The starting design is a 70-residue minibinder that rests its second and third helices against methylated-DNA--protein-cysteine methyltransferase from Actinomycetes.

Target sequence: MSHLLERPEPSDPARPGRTVRHAVFGSPVGDLTAIGGADGLRALYFDAHKRRPTGATFGERDDDAFEEVRVQVGEYFAGTRRAFDLELAPVGDGFQTKVWALLAQIPYGETRSYGDLALALGDRNLARAVGSANGQNPLSIVVPCHRVIGADGSLTGYAGGIERKQFLLALEESDETRAGRLF

Starting binder: SIEYTEEMIEEFFSSEDTGAMKSYYLFRATLPLELKKRFRLAVANYFSPKISEEEFKEKMREIFKEANQQ

Modelled complex:
């Protein structure tokens, strides 16, 4: 592994090359594209996903593959699933992988700031680097980068767009909390 | 109070990505809790897919009829 590749690269499920396939399925936030192979799910992208790999092959389309992903994502949107039980195989550098592991620990319905995650890594000065790694998460929804917000509560940005981030956060908000806020 | 209409069901199926999200925001904000739960389940069943588009629309009409009677 060359250290000359210090700049984060977009996650590209076709690289390094195990055979991958992809599926496209609908959701309340538009079509989702699942990509992965024998080692697990490598990516889950929104239709208008920022930093979606361009020119990369997603492998053969097989909409019958990834059934467990489709089912679990459906249960999530129904409000009956709060945690995913999927084999995940995202590709990233060592820092990205550490950040994504921290994202996976953020409970359903909770949020963290970029500074919170930087501190968990041992250095609050890492907040910008954490934000970059958060934005390059290839596993939308399943690895909950939407649960990271600014310390002031601002949404700041999201690979699927702010509207989708707002939607996911609102979906995870308890009905009790939401009812109190409406009244 | 809101009167729930057939046009709102058709808006869910807008070809734009925002159509289903707009419907979800509206129904989340306005449906009583138990009808909101049935709405969420109907959406999940449609996209999984356990029910057809026609079945989904019928479930939405039932939900809307109950909501309009309150």

From helix 2, the binder's Met21, Tyr24 and Tyr25 gather around target Phe167. From helix 3, its Phe47 lies along the target's Gly26–Pro28 loop, while its Arg40 and Ala44 meet target Ala78. All structures and outcomes here come from computation, not experiment. Each step is compared with the parent sequence, meaning the best design so far.

## Step 1: A44G

Under A44G, predicted affinity for the target goes up. In helix 3, alanine presses against target Ala78, whereas glycine only grazes Ala78 and Gly74. Removing the methyl group may let the two helices fit together more comfortably. Binder Lys36 also loses an unfavorable approach to target Arg178. A44G is carried forward.

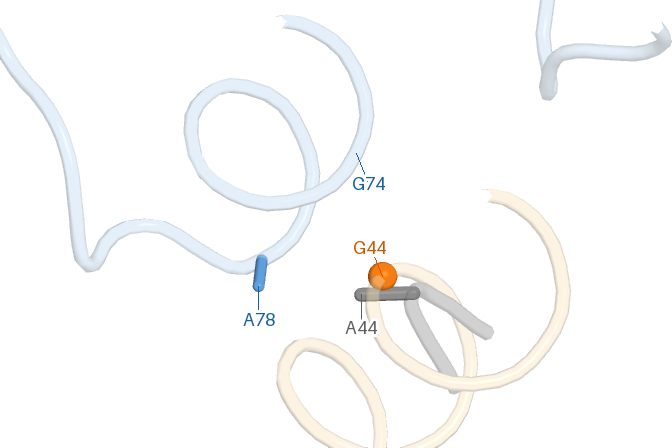
A44G beside target Gly74 and Ala78, with the old side chain gray, the new one orange and target residues blue. These views use one predicted model apiece and draw its polar contacts as dashes; only those that persist from model to model count as bonds in the text.

## Step 2: Y25F

With Y25F, the binder is predicted to hold more loosely than the parent sequence. This helix 2 tyrosine packs against target Phe167 and Ala170 and hydrogen-bonds to the Phe167 backbone. Phenylalanine still packs, against Gln166 and Phe167, but lacks the bonding hydroxyl, a likely cause of the decline. Tyr25 stays.

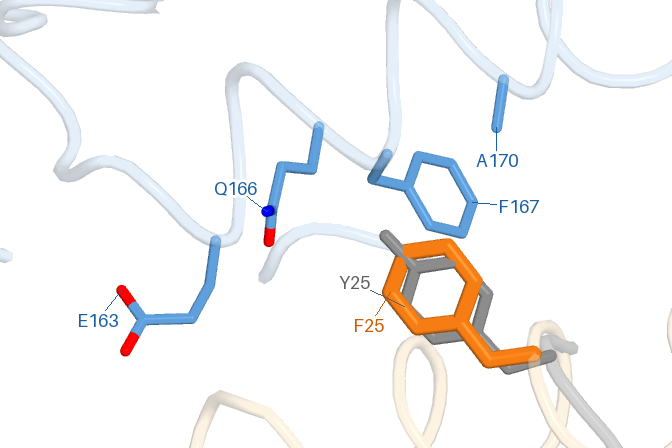
Y25F with target Glu163, Gln166, Phe167 and Ala170.

## Step 3: E16P+Y24K+R28K

The E16P+Y24K+R28K variant is predicted to bind far worse and is dropped. In the parent, Tyr24 covers target Phe167 and Leu171, Arg28 hydrogen-bonds to the backbone of target Ala170, and loop residue Glu16 has no lasting partner. The variant cannot be placed reliably. Lysine probably suits that hydrophobic patch poorly, but no substitution can be blamed individually.

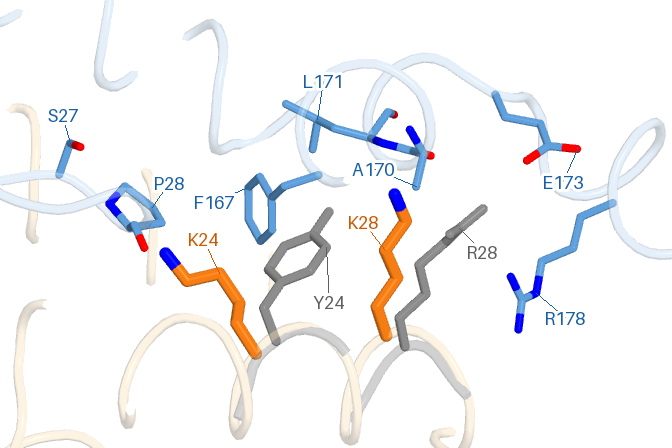
R28K and Y24K laid onto the parent's pose, near target Phe167, Ala170, Leu171 and Arg178.

## Step 4: L41I

Carrying L41I, the modelled complex appears about as stable as the parent's. Leucine in helix 3 skims target Ala78 and Thr80, and isoleucine skims only Ala78. With so little contact, side-chain branching seems to matter little. Leu41 stays.

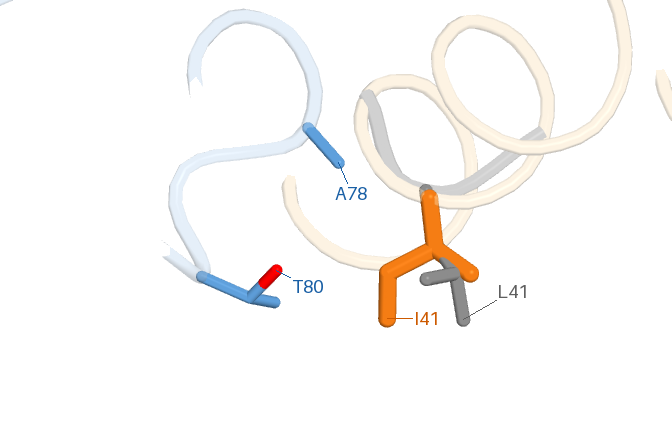
L41I beside target Ala78 and Thr80.

## Step 5: S48G

S48G leaves the predicted interaction essentially undisturbed. At the end of helix 3, serine brushes target Arg70, Val71, Gly74 and Glu75, and glycine brushes all but Glu75. Binder Lys36 loses a salt bridge to target Asp175 without evident cost. The parent sequence is retained.

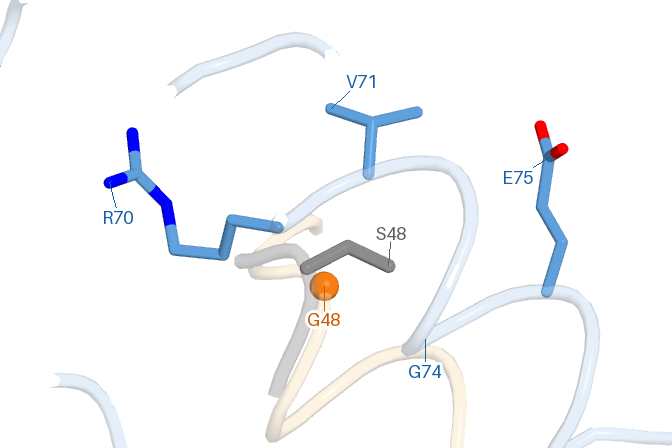
S48G with target Arg70, Val71, Gly74 and Glu75.

## Step 6: E16D+A20S+G44S

Under E16D+A20S+G44S, computed affinity falls sharply, and no dependable binding arrangement emerges. The parent's Ala20 rests on target Pro28, its Gly44 lies close to target Gly74 and Ala78, and its Glu16 is unengaged. Serine adds bulk and polarity at two close approaches, which may explain the loss, though the effects cannot be separated. None is kept.

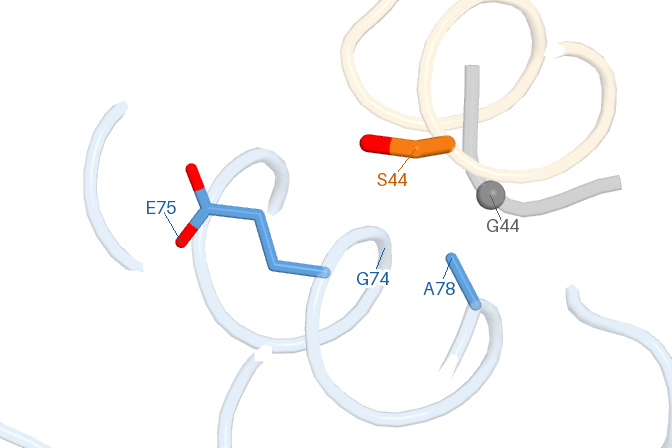
G44S facing target Gly74, Glu75 and Ala78.

## Step 7: F47L

F47L is expected to loosen binding. The binder's phenylalanine spreads across target Gly26, Ser27 and Pro28, while the leucine variant's placement is uncertain. A flat aromatic ring plausibly matches this stretch of backbone and proline better than a branched side chain does. Phe47 stays.

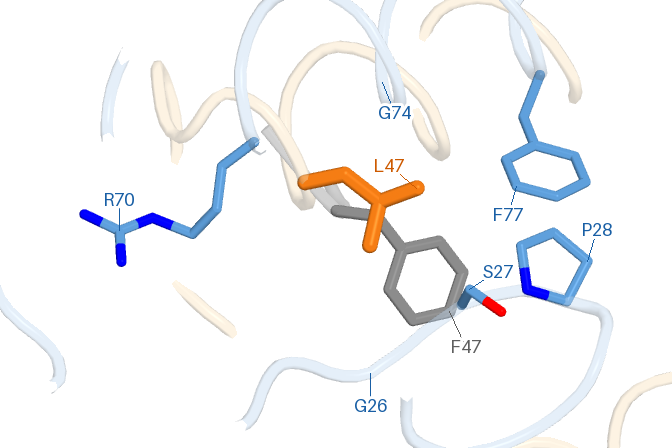
F47L with target Gly26, Ser27, Pro28 and Phe77.

## Step 8: Y25W+K36G+F47N

For Y25W+K36G+F47N, predicted binding is far worse, so the parent sequence stands. The substitutions remove the Tyr25 hydroxyl bonded to target Phe167, the Lys36 charge paired with target Asp175, and the Phe47 ring on the target loop. The variant has no trustworthy pose, and the share of each substitution is unknown.

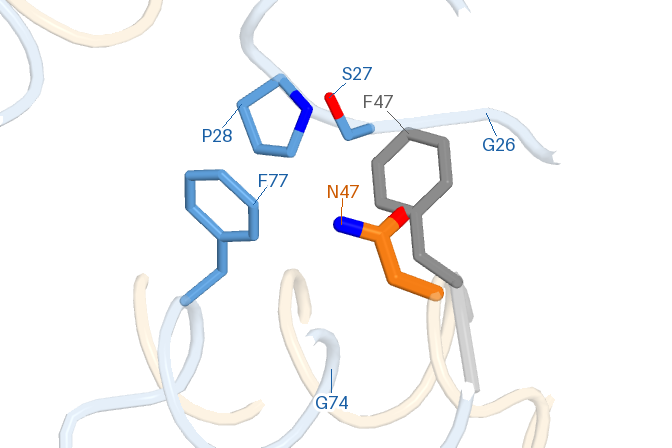
F47N near target Gly26, Ser27, Pro28 and Phe77.

## Step 9: F47S

Carrying F47S, the modelled complex appears less stable. Serine hydrogen-bonds to the backbone of target Gly26 but gives up the ring's packing across Gly26–Pro28. Binder Met21, Tyr24 and Tyr46 gain contacts with that loop, apparently without making up for the missing ring. The substitution is discarded.

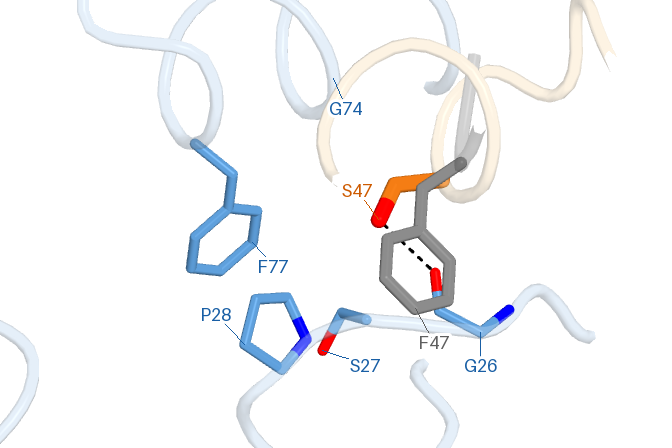
F47S beside target Gly26, Ser27 and Pro28.

## Step 10: E16H+S48G+P49G

With E16H+S48G+P49G, the predicted interaction is greatly reinforced, and all three substitutions enter the parent sequence. Binder His16 lightly touches target Gly30, where glutamate had no steady partner. Gly48 and Gly49 skim the target around Arg70, much as their predecessors did, and binder Tyr24 loses its packing against target Leu171.

These contacts do not explain so large a gain. S48G alone was neutral, which points to the other substitutions or to the combination, perhaps through a freer turn after helix 3.

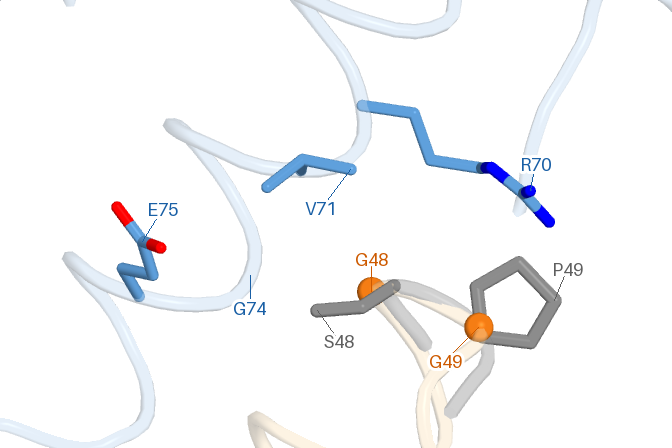
S48G and P49G near target Arg70, Val71, Gly74 and Glu75.

## Step 11: G19K+R40M+F47L

Under G19K+R40M+F47L, predicted affinity drops steeply. Binder Arg40 packs against target Ala78, Gly79 and Leu171 and hydrogen-bonds to the Leu171 backbone, whereas methionine keeps only Ala78. Leu47 trades target Gly26 for Gly74 and Phe77, and position 19 remains unengaged. Binder Lys50 also loses its salt bridge to target Glu75. F47L was harmful alone, and losing arginine may add to the damage. None is kept.

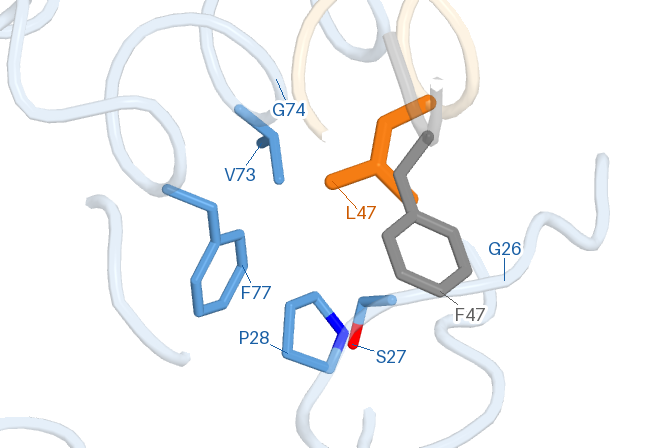
F47L among target Gly26, Ser27, Pro28, Gly74 and Phe77.

## Step 12: K36F

K36F is expected to tighten binding and is carried forward. This helix 3 lysine sits near the similarly charged target Arg178, while phenylalanine makes no lasting target contact. The benefit may therefore come from relieved repulsion and adjustments nearby: binder Arg28 and Lys37 gain salt bridges to target Glu173 and Asp175, respectively, and binder Tyr24 regains target Leu171.

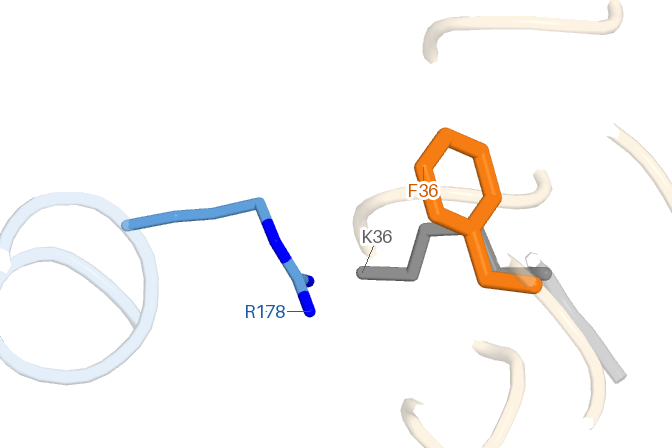
K36F with target Arg178.

## Step 13: G44T

The G44T variant is predicted to bind far worse. Threonine packs against target Gly74 and Ala78 and hydrogen-bonds to their backbones, where glycine made only glancing contact. However, binder Arg40 loses its hydrogen bonds to target Tyr108 and the backbones of Phe77 and Leu171. The added bulk may prop the helices apart, consistent with glycine outperforming alanine. Gly44 stays.

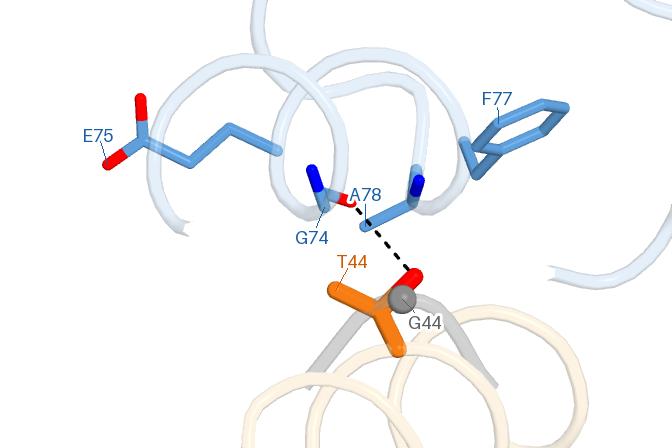
G44T against target Gly74, Glu75, Phe77 and Ala78.

## Step 14: F47Q

Carrying F47Q, the modelled complex appears much less stable. Glutamine hydrogen-bonds to the backbone of target Gly26 and packs against Ser27, Val73, Gly74 and Phe77, but gives up the ring's contact with Pro28. Binder Arg40 gains a salt bridge to target Asp175 while losing the same hydrogen bonds as in the previous step. Again, a polar contact seems a poor exchange for aromatic packing. Phe47 stays.

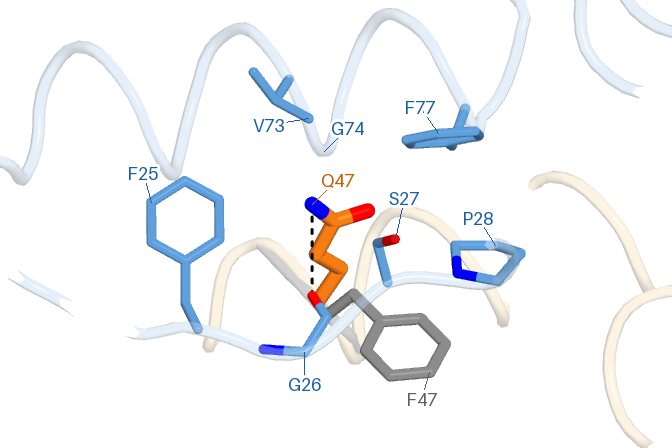
F47Q among target Gly26, Ser27, Pro28, Val73 and Phe77.

## Step 15: D17S

After D17S, the computed interaction is about as strong as before. The binder's loop aspartate forms a salt bridge with target Arg164, whereas serine only grazes Arg164 and Pro28–Gly30. The bridge may contribute little, as is common when water competes for charged groups. Asp17 is retained.

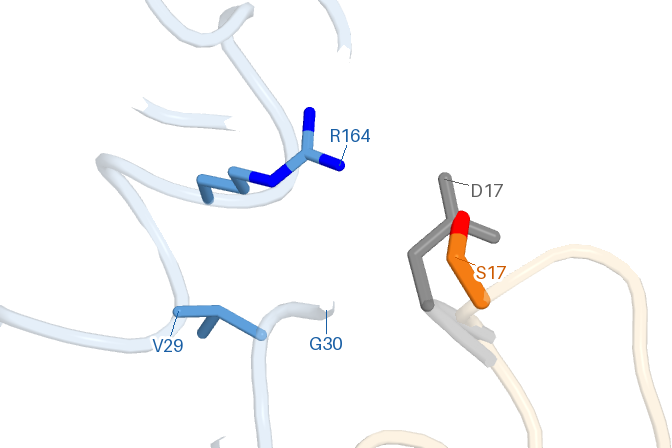
D17S near target Val29, Gly30 and Arg164.

## Step 16: L41I

Under L41I, now made in the updated parent sequence, predicted affinity holds steady. Both side chains make faint contact with target Ala78 and Thr80. Binder Lys37 loses its bridge to target Asp175, and binder Arg40 its bond to target Tyr108, suggesting that neither link is essential. Leu41 stays.

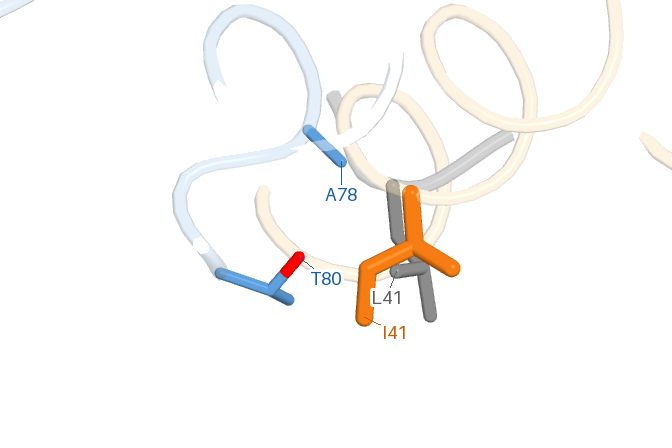
L41I next to target Ala78 and Thr80.

## What the target wants

The best design is the one from step 12, carrying E16H+K36F+A44G+S48G+P49G. It is predicted to bind far better than the start, with a confidently modelled interface.

Final binder: SIEYTEEMIEEFFSSHDTGAMKSYYLFRATLPLELFKRFRLAVGNYFGGKISEEEFKEKMREIFKEANQQ

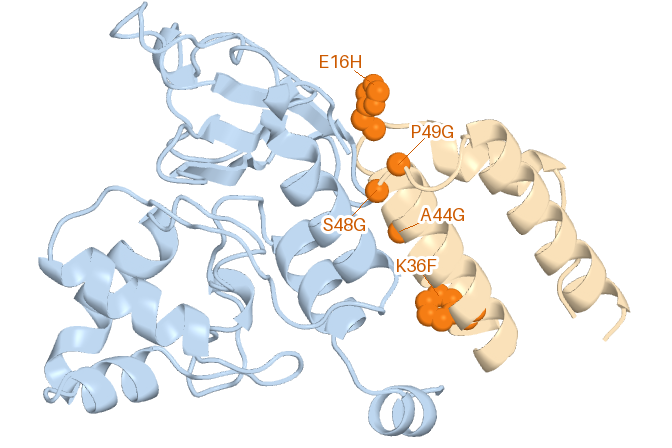
The whole final complex, with the target pale blue, the binder pale orange and side chains that differ from the start as orange spheres.

The predictions favor a binder that covers two patches of the target. At Phe167 and Leu171, helix 2 supplies hydrophobic and aromatic side chains, Met21, Tyr24 and Tyr25, with both tyrosines also hydrogen-bonding to target backbone. At the Gly26–Pro28 loop, binder Phe47 outperforms leucine, serine and glutamine, with Ala20 and Val43 packing alongside it. Binder Arg40 adds hydrogen bonds to the backbones of target Phe77 and Leu171, and their loss accompanies large predicted declines.

The predictions also favor glycine at binder position 44, facing target Gly74 and Ala78, and uncharged phenylalanine over lysine at 36. His16, Gly48 and Gly49 are supported as a set, while positions 17 and 41 tolerate the substitutions tried. The changes to avoid are adding bulk at 44, removing the ring at 47 and removing the hydroxyl at 25. At 44 and 47, even new hydrogen bonds do not appear to compensate for a poorer fit.